# Substitutions in a nanobody against a DUF4240 protein

The target is a DUF4240 domain-containing protein from Actinomycetes.

Target sequence: MTQWEADGRDGETGRGAAGAGGDGAQPRDPRLAAELLRRMAEDQRLRQIPYDRWTEEIRAELRRIDEENTAWLKGVTQAHGWPGHSLVGREAATAAWLLAQHADHAFQDRARELLTTAVVAGDADPVHLAYLTDRCLTNFGEPQRYGTQYYDPGDGGGIRLYPVADPENLDSRRAALGLGPQAEYDARIRGETG

Starting nanobody: EVQLVESGGGLVQPGGSLRLSCAASGFTFSSYVMSWVRQAPGKGLEWIGVIGFGGGTFYNPSLKSLVTISRDNSKNTLYLQMNSLRAEDTATYYCARQSPGDIGFHIVGLDIWGQGTTVTVSS

Co-folded model of the target and the binder:
């Protein structure tokens, strides 16, 4: 299971039959879409290995892959802005988002800005933006907004939710994106049935 | 070659203070979140805190009153200031670079480590 699937979308209303066409509207740049998917496959190959089995050789190879993908993705975003649904299709846009999650932290912040523009234009997934926004806030040492980030202080007590800004309205912010309540996400992250 | 090199450890008396440094090379230091971690003899790793590439900090709540993390991006250097040291603060102290996503996009991890510097607090 990919790491981004843990926070499933709840309460999403169907788009009606329009999505049933499923022919995958052709992206404007099918070569870019294919390259994004190829790089996502490379990004994910070693990440299928359970984290507690990662050797230093695996970590070094992941760093090399991530650095190569980051350098490439920077070029893509310089040329196109965020590679959104219209340019590369939904699956390849998800690949761009996954690659950005593994980029250096300064580029993660630049990617968040670009993704914001694409989401406002209806050309990217607001859930991807929520995750990247939270990642960037935690990178700055600031409270997150959507409760997507956890940390492990290493004291044997397990993972903890990274501090959340305005926690009284957290579930409302999540619901606006079609996400379920934080408590359900927390249970899934901890391996509890919800 | 990517390197993190800690310095400033040594023997200190209880109640004393110490500032550790970590020199970074081989990567764009100012683009990464950095961390301090320690390991007491015979114990597991204990995370101390992180500092964002813009200078914001988040600390292990149990250590927050005892430590201050800072960075100087122009010198590629990370610092840990420790005060009011006690025998239980005897440990090897490591600086580390926070992984962009080693534990996935929702859990913070560490991907590059220094060799550590030893602090011994002894009366």

All structures and binding changes described here come from a prediction model, and none is a laboratory measurement.

## 1. p.Tyr32Trp/p.Val33Leu/p.Gly101Arg

With p.Tyr32Trp/p.Val33Leu/p.Gly101Arg (numbered sequentially along the chain), computed binding goes down relative to the starting nanobody, our initial template. In the template's CDR1, Tyr32 rests against target Asp104 and Val33 against target His105 and Asn139, while Gly101 in CDR3 only grazes the target. All three substitutions add bulk, so crowding is plausible, but the variant has no reliable pose in which to check this.

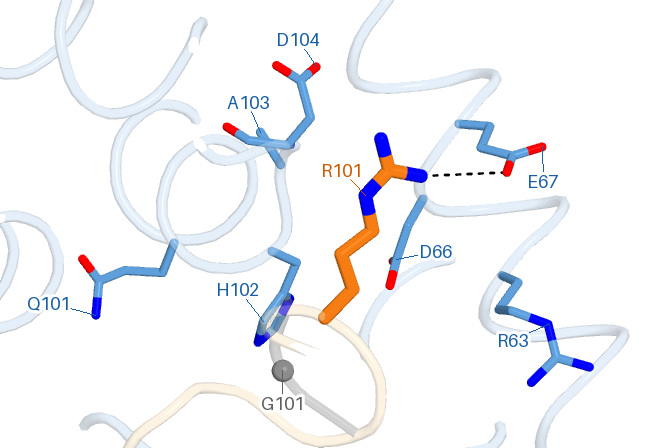
Close-up of p.Gly101Arg, with the old residue in gray, the new side chain in orange, and target residues including Arg63, Asp66 and His102 in blue. These views use one predicted model apiece and draw its polar contacts as dashes; the text follows the consensus of the predictions, so the two can differ.

## 2. p.Val33Thr/p.Gly56Met/p.Phe58Tyr

The combination p.Val33Thr/p.Gly56Met/p.Phe58Tyr is strongly disfavored by the calculation. In the template's CDR2, Phe58 lies against target Tyr151, Tyr162 and Pro163, and Gly56 skims target Phe140 and Gly141. The variant adds hydroxyls at two nonpolar packing positions and a long side chain where there was none. Any of these could be costly, and the model cannot place the nanobody with confidence.

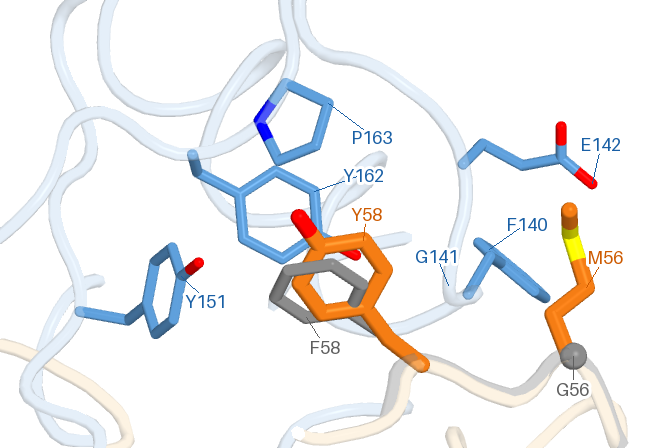
The substitutions p.Phe58Tyr/p.Gly56Met, laid onto the template's pose, with target Phe140, Gly141, Tyr151, Tyr162 and Pro163.

## 3. p.Asp111Gln

On its own, p.Asp111Gln makes the nanobody much less likely to bind, by the model. Asp111, late in CDR3, makes a backbone hydrogen bond to target Arg63. Glutamine could in principle keep that bond, so the contact alone does not explain the loss. The negative charge may matter beside the arginine, although there is no dependable pose to confirm it.

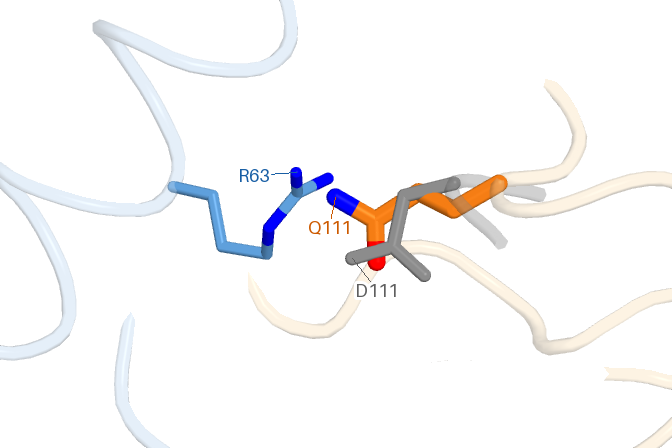
The p.Asp111Gln substitution beside target Arg63.

## 4. p.Phe53Ala/p.Thr57Arg/p.Leu110Arg

Together, p.Phe53Ala/p.Thr57Arg/p.Leu110Arg are predicted to be very harmful. The ring of CDR2 Phe53 covers target His105, Ala106 and Phe140, a surface that alanine is too small to span. Binder Thr57 only brushes target Gly141, and Leu110 in CDR3 has no consistent partner. Lost packing is one possible cause and the added positive charge another, but the modelled complex is too uncertain to separate them.

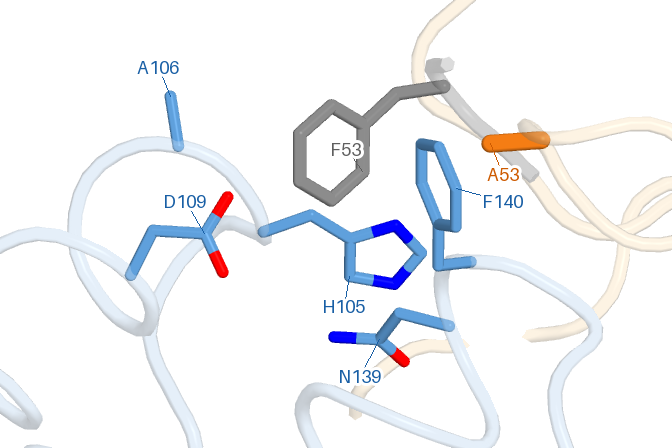
The p.Phe53Ala substitution with target His105, Ala106, Asn139 and Phe140.

## 5. p.Val33Arg/p.Phe58His/p.Gln98Val

For p.Val33Arg/p.Phe58His/p.Gln98Val, computed binding drops steeply. Binder Val33 and Gln98, the latter in CDR3, both lean on target His105 in the template. Arginine brings length and charge to that compact contact, while histidine at binder position 58 offers the target's tyrosines a smaller, more polar ring. No convincing pose emerges, and the blame cannot be assigned to one substitution.

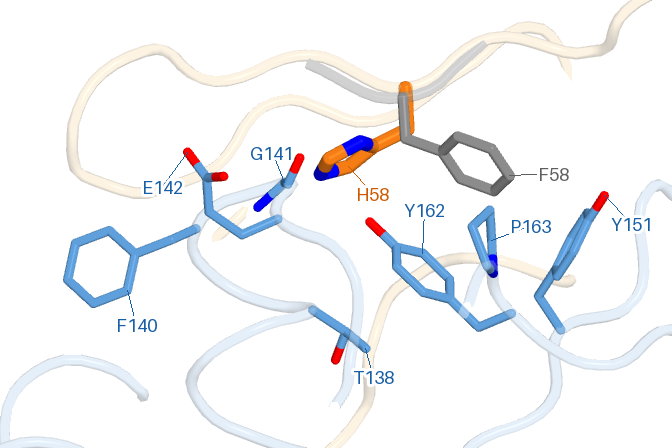
The p.Phe58His substitution, laid onto the template's pose, among target Tyr151, Tyr162 and Pro163.

## 6. p.Tyr32Leu/p.His106Trp

The pair p.Tyr32Leu/p.His106Trp is disfavored by the calculation. In the template, CDR3 His106 touches target Gln3 and Ile189 and pairs its backbone with that of target Tyr150. A bulkier indole might disturb this pairing, and leucine at binder position 32 removes the ring that lies against target Asp104. The variant's placement is unresolved, so both remain conjectures.

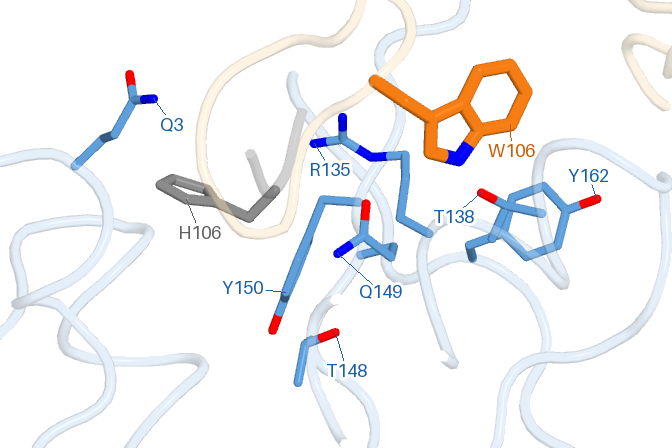
The p.His106Trp substitution, laid onto the template's pose, near target Gln3, Arg135, Gln149 and Tyr150.

## 7. p.Phe53Tyr/p.Phe58His

Carrying p.Phe53Tyr/p.Phe58His, the nanobody is less likely to bind, by the model. Both CDR2 positions stay aromatic but become more polar, and the model no longer settles on a pose. Since the original phenylalanines meet target rings such as Phe140 and Tyr162, I suspect that at least one site needs a nonpolar ring or chain more than aromaticity as such.

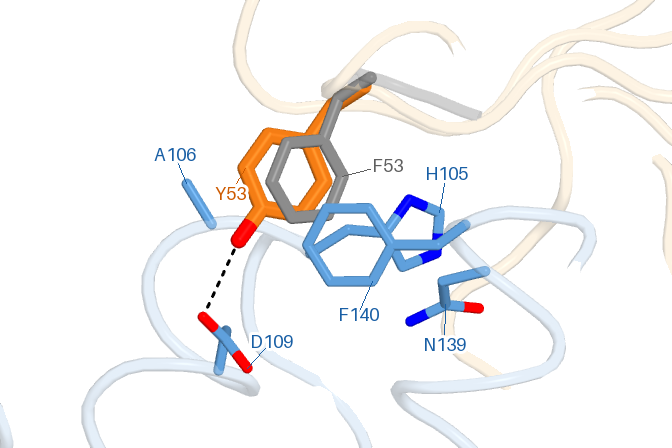
The p.Phe53Tyr substitution with target His105, Ala106, Asp109 and Phe140.

## 8. p.Val33Ile/p.Gly101Ala

The substitutions p.Val33Ile/p.Gly101Ala are predicted to be harmful. Binder Ile33 still meets target His105 and Asn139 but lacks valine's backbone hydrogen bond to His105, and Ala101 now touches target Leu62.

The nanobody shifts, so that its Ser31 loses its hold on target Asp104, His105 and Ala106, and its Arg97 approaches the like-charged target Arg63. New contacts, including a backbone bond from binder Phe53 to target Asn139, apparently do not compensate. Even one extra carbon at each site seems enough to reseat the binder.

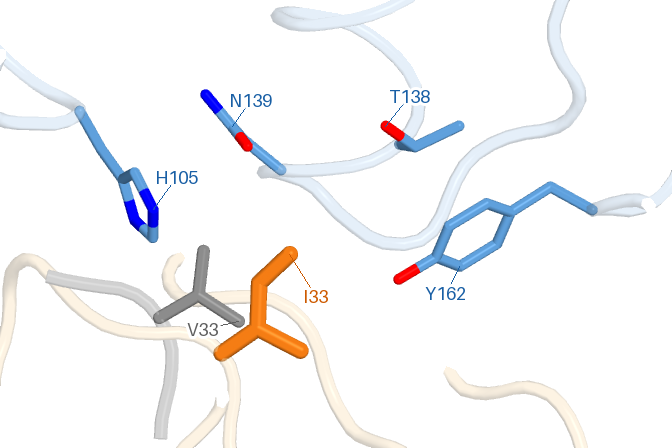
The p.Val33Ile substitution with target His105, Thr138, Asn139 and Tyr162.

## 9. p.Ile112Met

With p.Ile112Met, computed binding goes down. Either side chain, at the end of CDR3, lies against target Arg63. Elsewhere, binder Val108 gains a backbone hydrogen bond to target Arg59, and binder Ser31 stops packing against target Asp104. This exchange does not clearly explain the result.

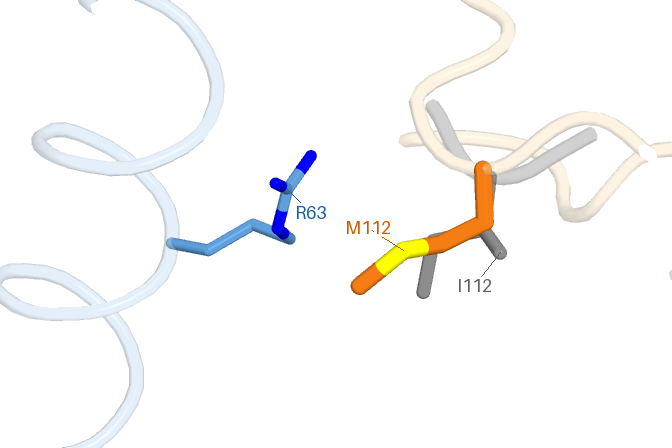
The p.Ile112Met substitution next to target Arg63.

## 10. p.Gly56Leu/p.Gly104Leu

The double substitution p.Gly56Leu/p.Gly104Leu is heavily disfavored by the calculation, so the starting nanobody remains the template. Both glycines sit just within reach of the target, Gly56 by target Phe140 and Gly141, and CDR3 Gly104 by target Gln3 and Arg135. Glycine allows close approaches and backbone angles that leucine does not, which may be why no credible pose is found.

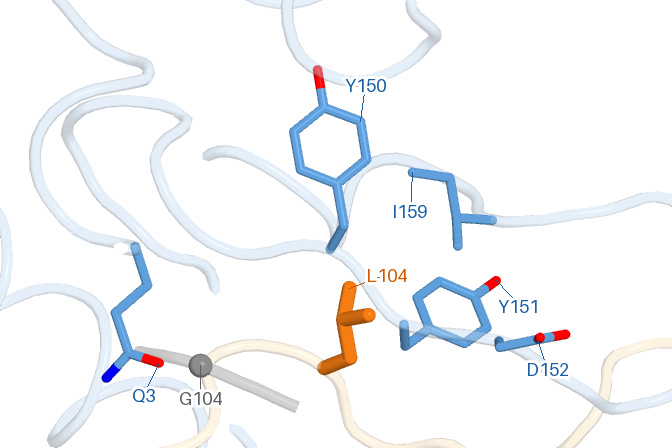
The p.Gly104Leu substitution, laid onto the template's pose, with target Gln3, Tyr150, Tyr151 and Asp152.

## 11. p.Ser31Asp/p.Phe53Ile/p.Ile103Tyr

The combination p.Ser31Asp/p.Phe53Ile/p.Ile103Tyr is predicted to be helpful and becomes the template. In CDR3, Tyr103 keeps isoleucine's contact with target Tyr51 and adds target Trp54, a reasonable setting for an aromatic ring. Binder Ile53 retains target His105 and Phe140 and engages Asn139 through both packing and a backbone hydrogen bond. Binder Val108 gains a backbone pairing with target Asp152, and framework Leu45 reaches target Asp155.

CDR1, meanwhile, loosens. Its Asp31 gives up serine's backbone bonds and only grazes target His105, while its Tyr32 and Val33 release target Asp104 and His105, respectively. The gains elsewhere seem to outweigh this, though no single substitution can be credited.

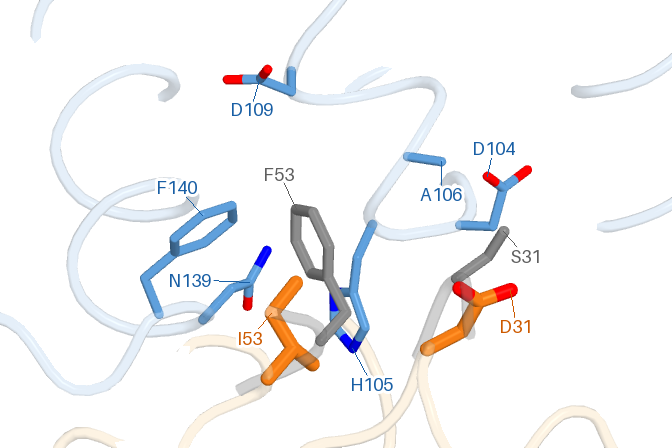
The substitutions p.Phe53Ile/p.Ser31Asp with target Asp104, His105, Ala106, Asn139 and Phe140.

## 12. p.Gly56Ser

On the new template, p.Gly56Ser sends computed binding sharply down. Binder Gly56 now shares a backbone hydrogen bond with target Phe140, whereas serine merely brushes Phe140 and Gly141. The effects spread: binder Ile53 loses its packing against target Asn139, binder Asp111 loses the salt bridge it makes with target Arg63 in this template, and binder Asp31 moves up against the like-charged target Asp104. Such a cost for so small a side chain suggests that this turn needs glycine's flexibility or compactness.

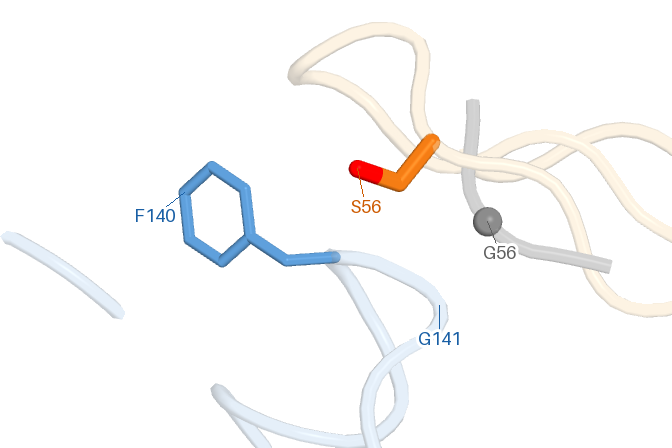
The p.Gly56Ser substitution beside target Phe140 and Gly141.

## 13. p.Gly101Arg/p.Asp111Ser

The variant p.Gly101Arg/p.Asp111Ser is less likely to bind, by the model. Binder Arg101 makes a backbone hydrogen bond to target Arg47, which glycine only skims, and binder Gly104 gains one to target Arg135. Ser111, however, cannot replace the salt bridge to target Arg63 and finds no lasting partner. The lost charge is the likelier cause, in keeping with p.Asp111Gln, but the arginine may contribute.

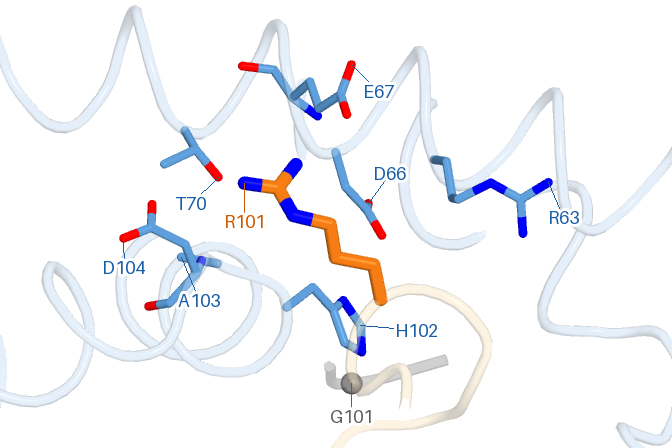
The p.Gly101Arg substitution, with the template laid onto the variant's pose, near target Arg63, Asp66, Glu67 and His102.

## 14. p.Phe58Thr

The single substitution p.Phe58Thr is predicted to be severely harmful. The template's Phe58 fits against target Gly141, Tyr162 and Pro163, and threonine trades that broad contact for a hydrogen bond to Tyr162. As with p.Gly56Ser, binder position 56 loses its backbone bond to target Phe140, the salt bridge to target Arg63 breaks, and binder Asp31 approaches target Asp104. The ring therefore seems to help seat the whole nanobody.

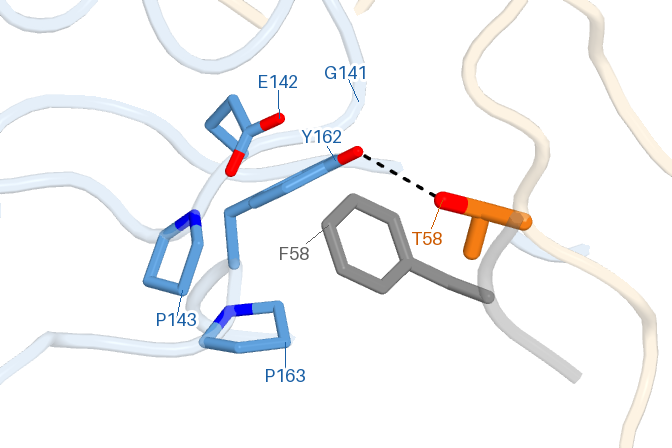
The p.Phe58Thr substitution with target Gly141, Tyr162 and Pro163.

## 15. p.Val108Tyr

The substitution p.Val108Tyr is favored by the calculation and is carried forward. In CDR3, Val108 pairs its backbone with target Tyr150 and Asp152 and rests against target Tyr151 and Tyr162. Tyrosine sits elsewhere, against the target's helical Tyr51 and Asp52, in a shifted pose.

Binder His106 gives up its backbone bond to target Tyr150, but binder Val33 regains target His105, Asp102 makes a backbone bond to target Arg135, and Tyr103 reaches target Trp4. The benefit probably reflects this wider rearrangement as well as the new contact between aromatic rings.

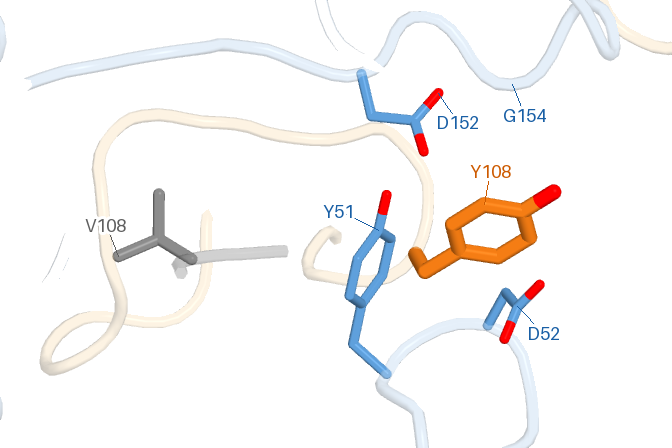
The p.Val108Tyr substitution, with the previous binder laid onto the variant's pose, near target Tyr51, Asp52, Asp152 and Gly154.

## 16. p.Ser99Glu

Adding p.Ser99Glu makes the nanobody far less likely to bind, by the model. Ser99 in CDR3 has no regular target contact, whereas glutamate lies against target Trp54 and forms a salt bridge with target Arg59. Locally that looks attractive, but the pose moves, binder Asp102 loses Trp54, and binder Tyr103 loses target Trp4. The glutamate may draw the loop out of a better arrangement, though the contacts do not explain the size of the drop.

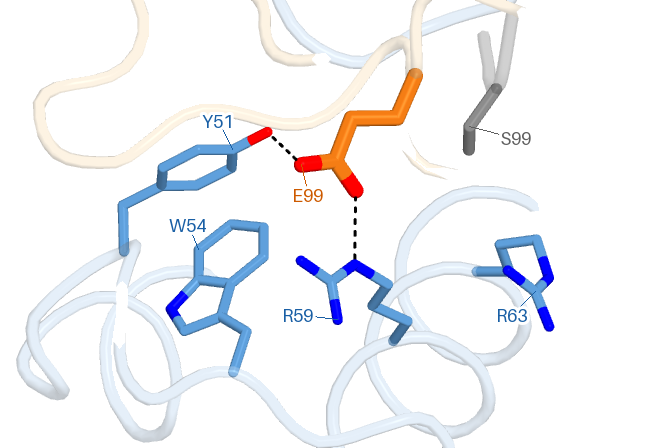
The p.Ser99Glu substitution with target Tyr51, Trp54, Arg59 and Arg63.

## 17. p.Ile53Phe/p.Asp102Glu

With p.Ile53Phe/p.Asp102Glu, computed binding goes up, and both substitutions are kept. The restored binder Phe53 preserves isoleucine's contacts with target His105 and Phe140 and its backbone bond to Asn139, and adds packing against Asn139. In CDR3, Glu102 keeps aspartate's salt bridge to target Arg47 and its contact with Trp54, but loses the backbone bond to target Arg135 and nears the like-charged target Asp66. Fuller packing by the ring is a plausible source of the gain, although neither change is tested alone.

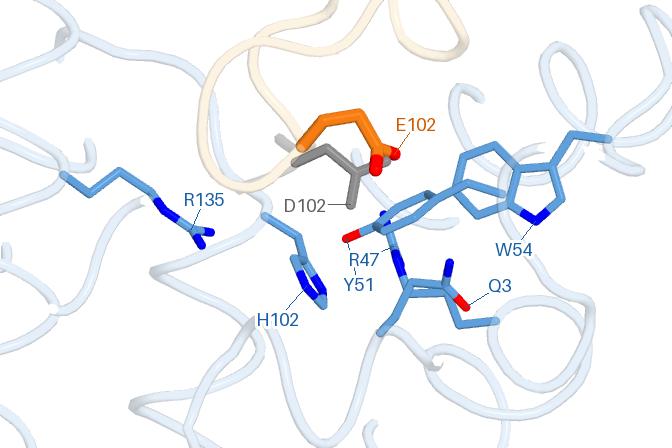
The p.Asp102Glu substitution with target Arg47, Tyr51, Trp54 and Arg135.

## What the predictions favor

The best design is variant 17, which is predicted to be far more likely to bind than the start. It carries p.Ser31Asp/p.Asp102Glu/p.Ile103Tyr/p.Val108Tyr, with position 53 back at phenylalanine.

Final nanobody: EVQLVESGGGLVQPGGSLRLSCAASGFTFSDYVMSWVRQAPGKGLEWIGVIGFGGGTFYNPSLKSLVTISRDNSKNTLYLQMNSLRAEDTATYYCARQSPGEYGFHIYGLDIWGQGTTVTVSS

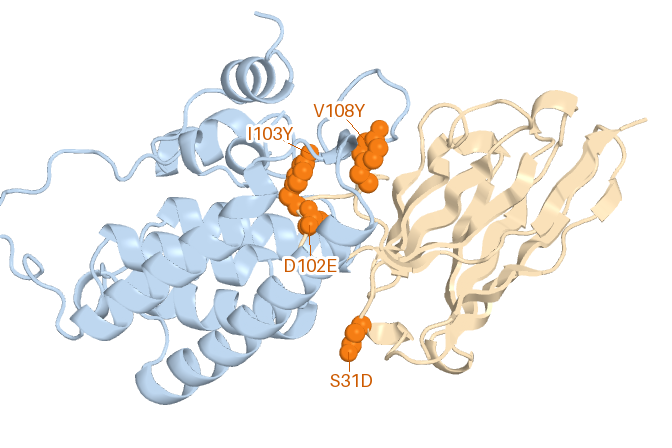
The whole final complex, with the target in pale blue, the binder in pale orange, and side chains that differ from the start as orange spheres.

The predictions favor nonpolar packing from CDR2 and the adjacent framework: binder Phe53 on target His105, Asn139 and Phe140, Phe58 on target Tyr151, Tyr162 and Pro163, and Trp47 on target Tyr151 and Pro153. Isoleucine also serves at binder position 53 in one favored combination, whereas every variant replacing Phe58 or Gly56 is disfavored.

In CDR3, they favor aromatic side chains together with acids facing the target's arginines. Binder Tyr103 ends up against target Ala6 and Tyr150, and Tyr108 against target Tyr51 and Asp52. Binder Glu102 pairs with target Arg47 and Asp111 with target Arg63, while the backbones of binder Phe105 and Ile107 hold the target loop around Asp152.

The calculations argue against adding a side chain at binder position 56, shrinking Phe58, neutralizing Asp111, or placing methionine at 112. Changes to binder Val33 and Gly101 also fare poorly, though they are only tried in combination. Glutamate at binder position 99 is best avoided despite its salt bridge, since a new contact appears to help only when the rest of the interface can accommodate it.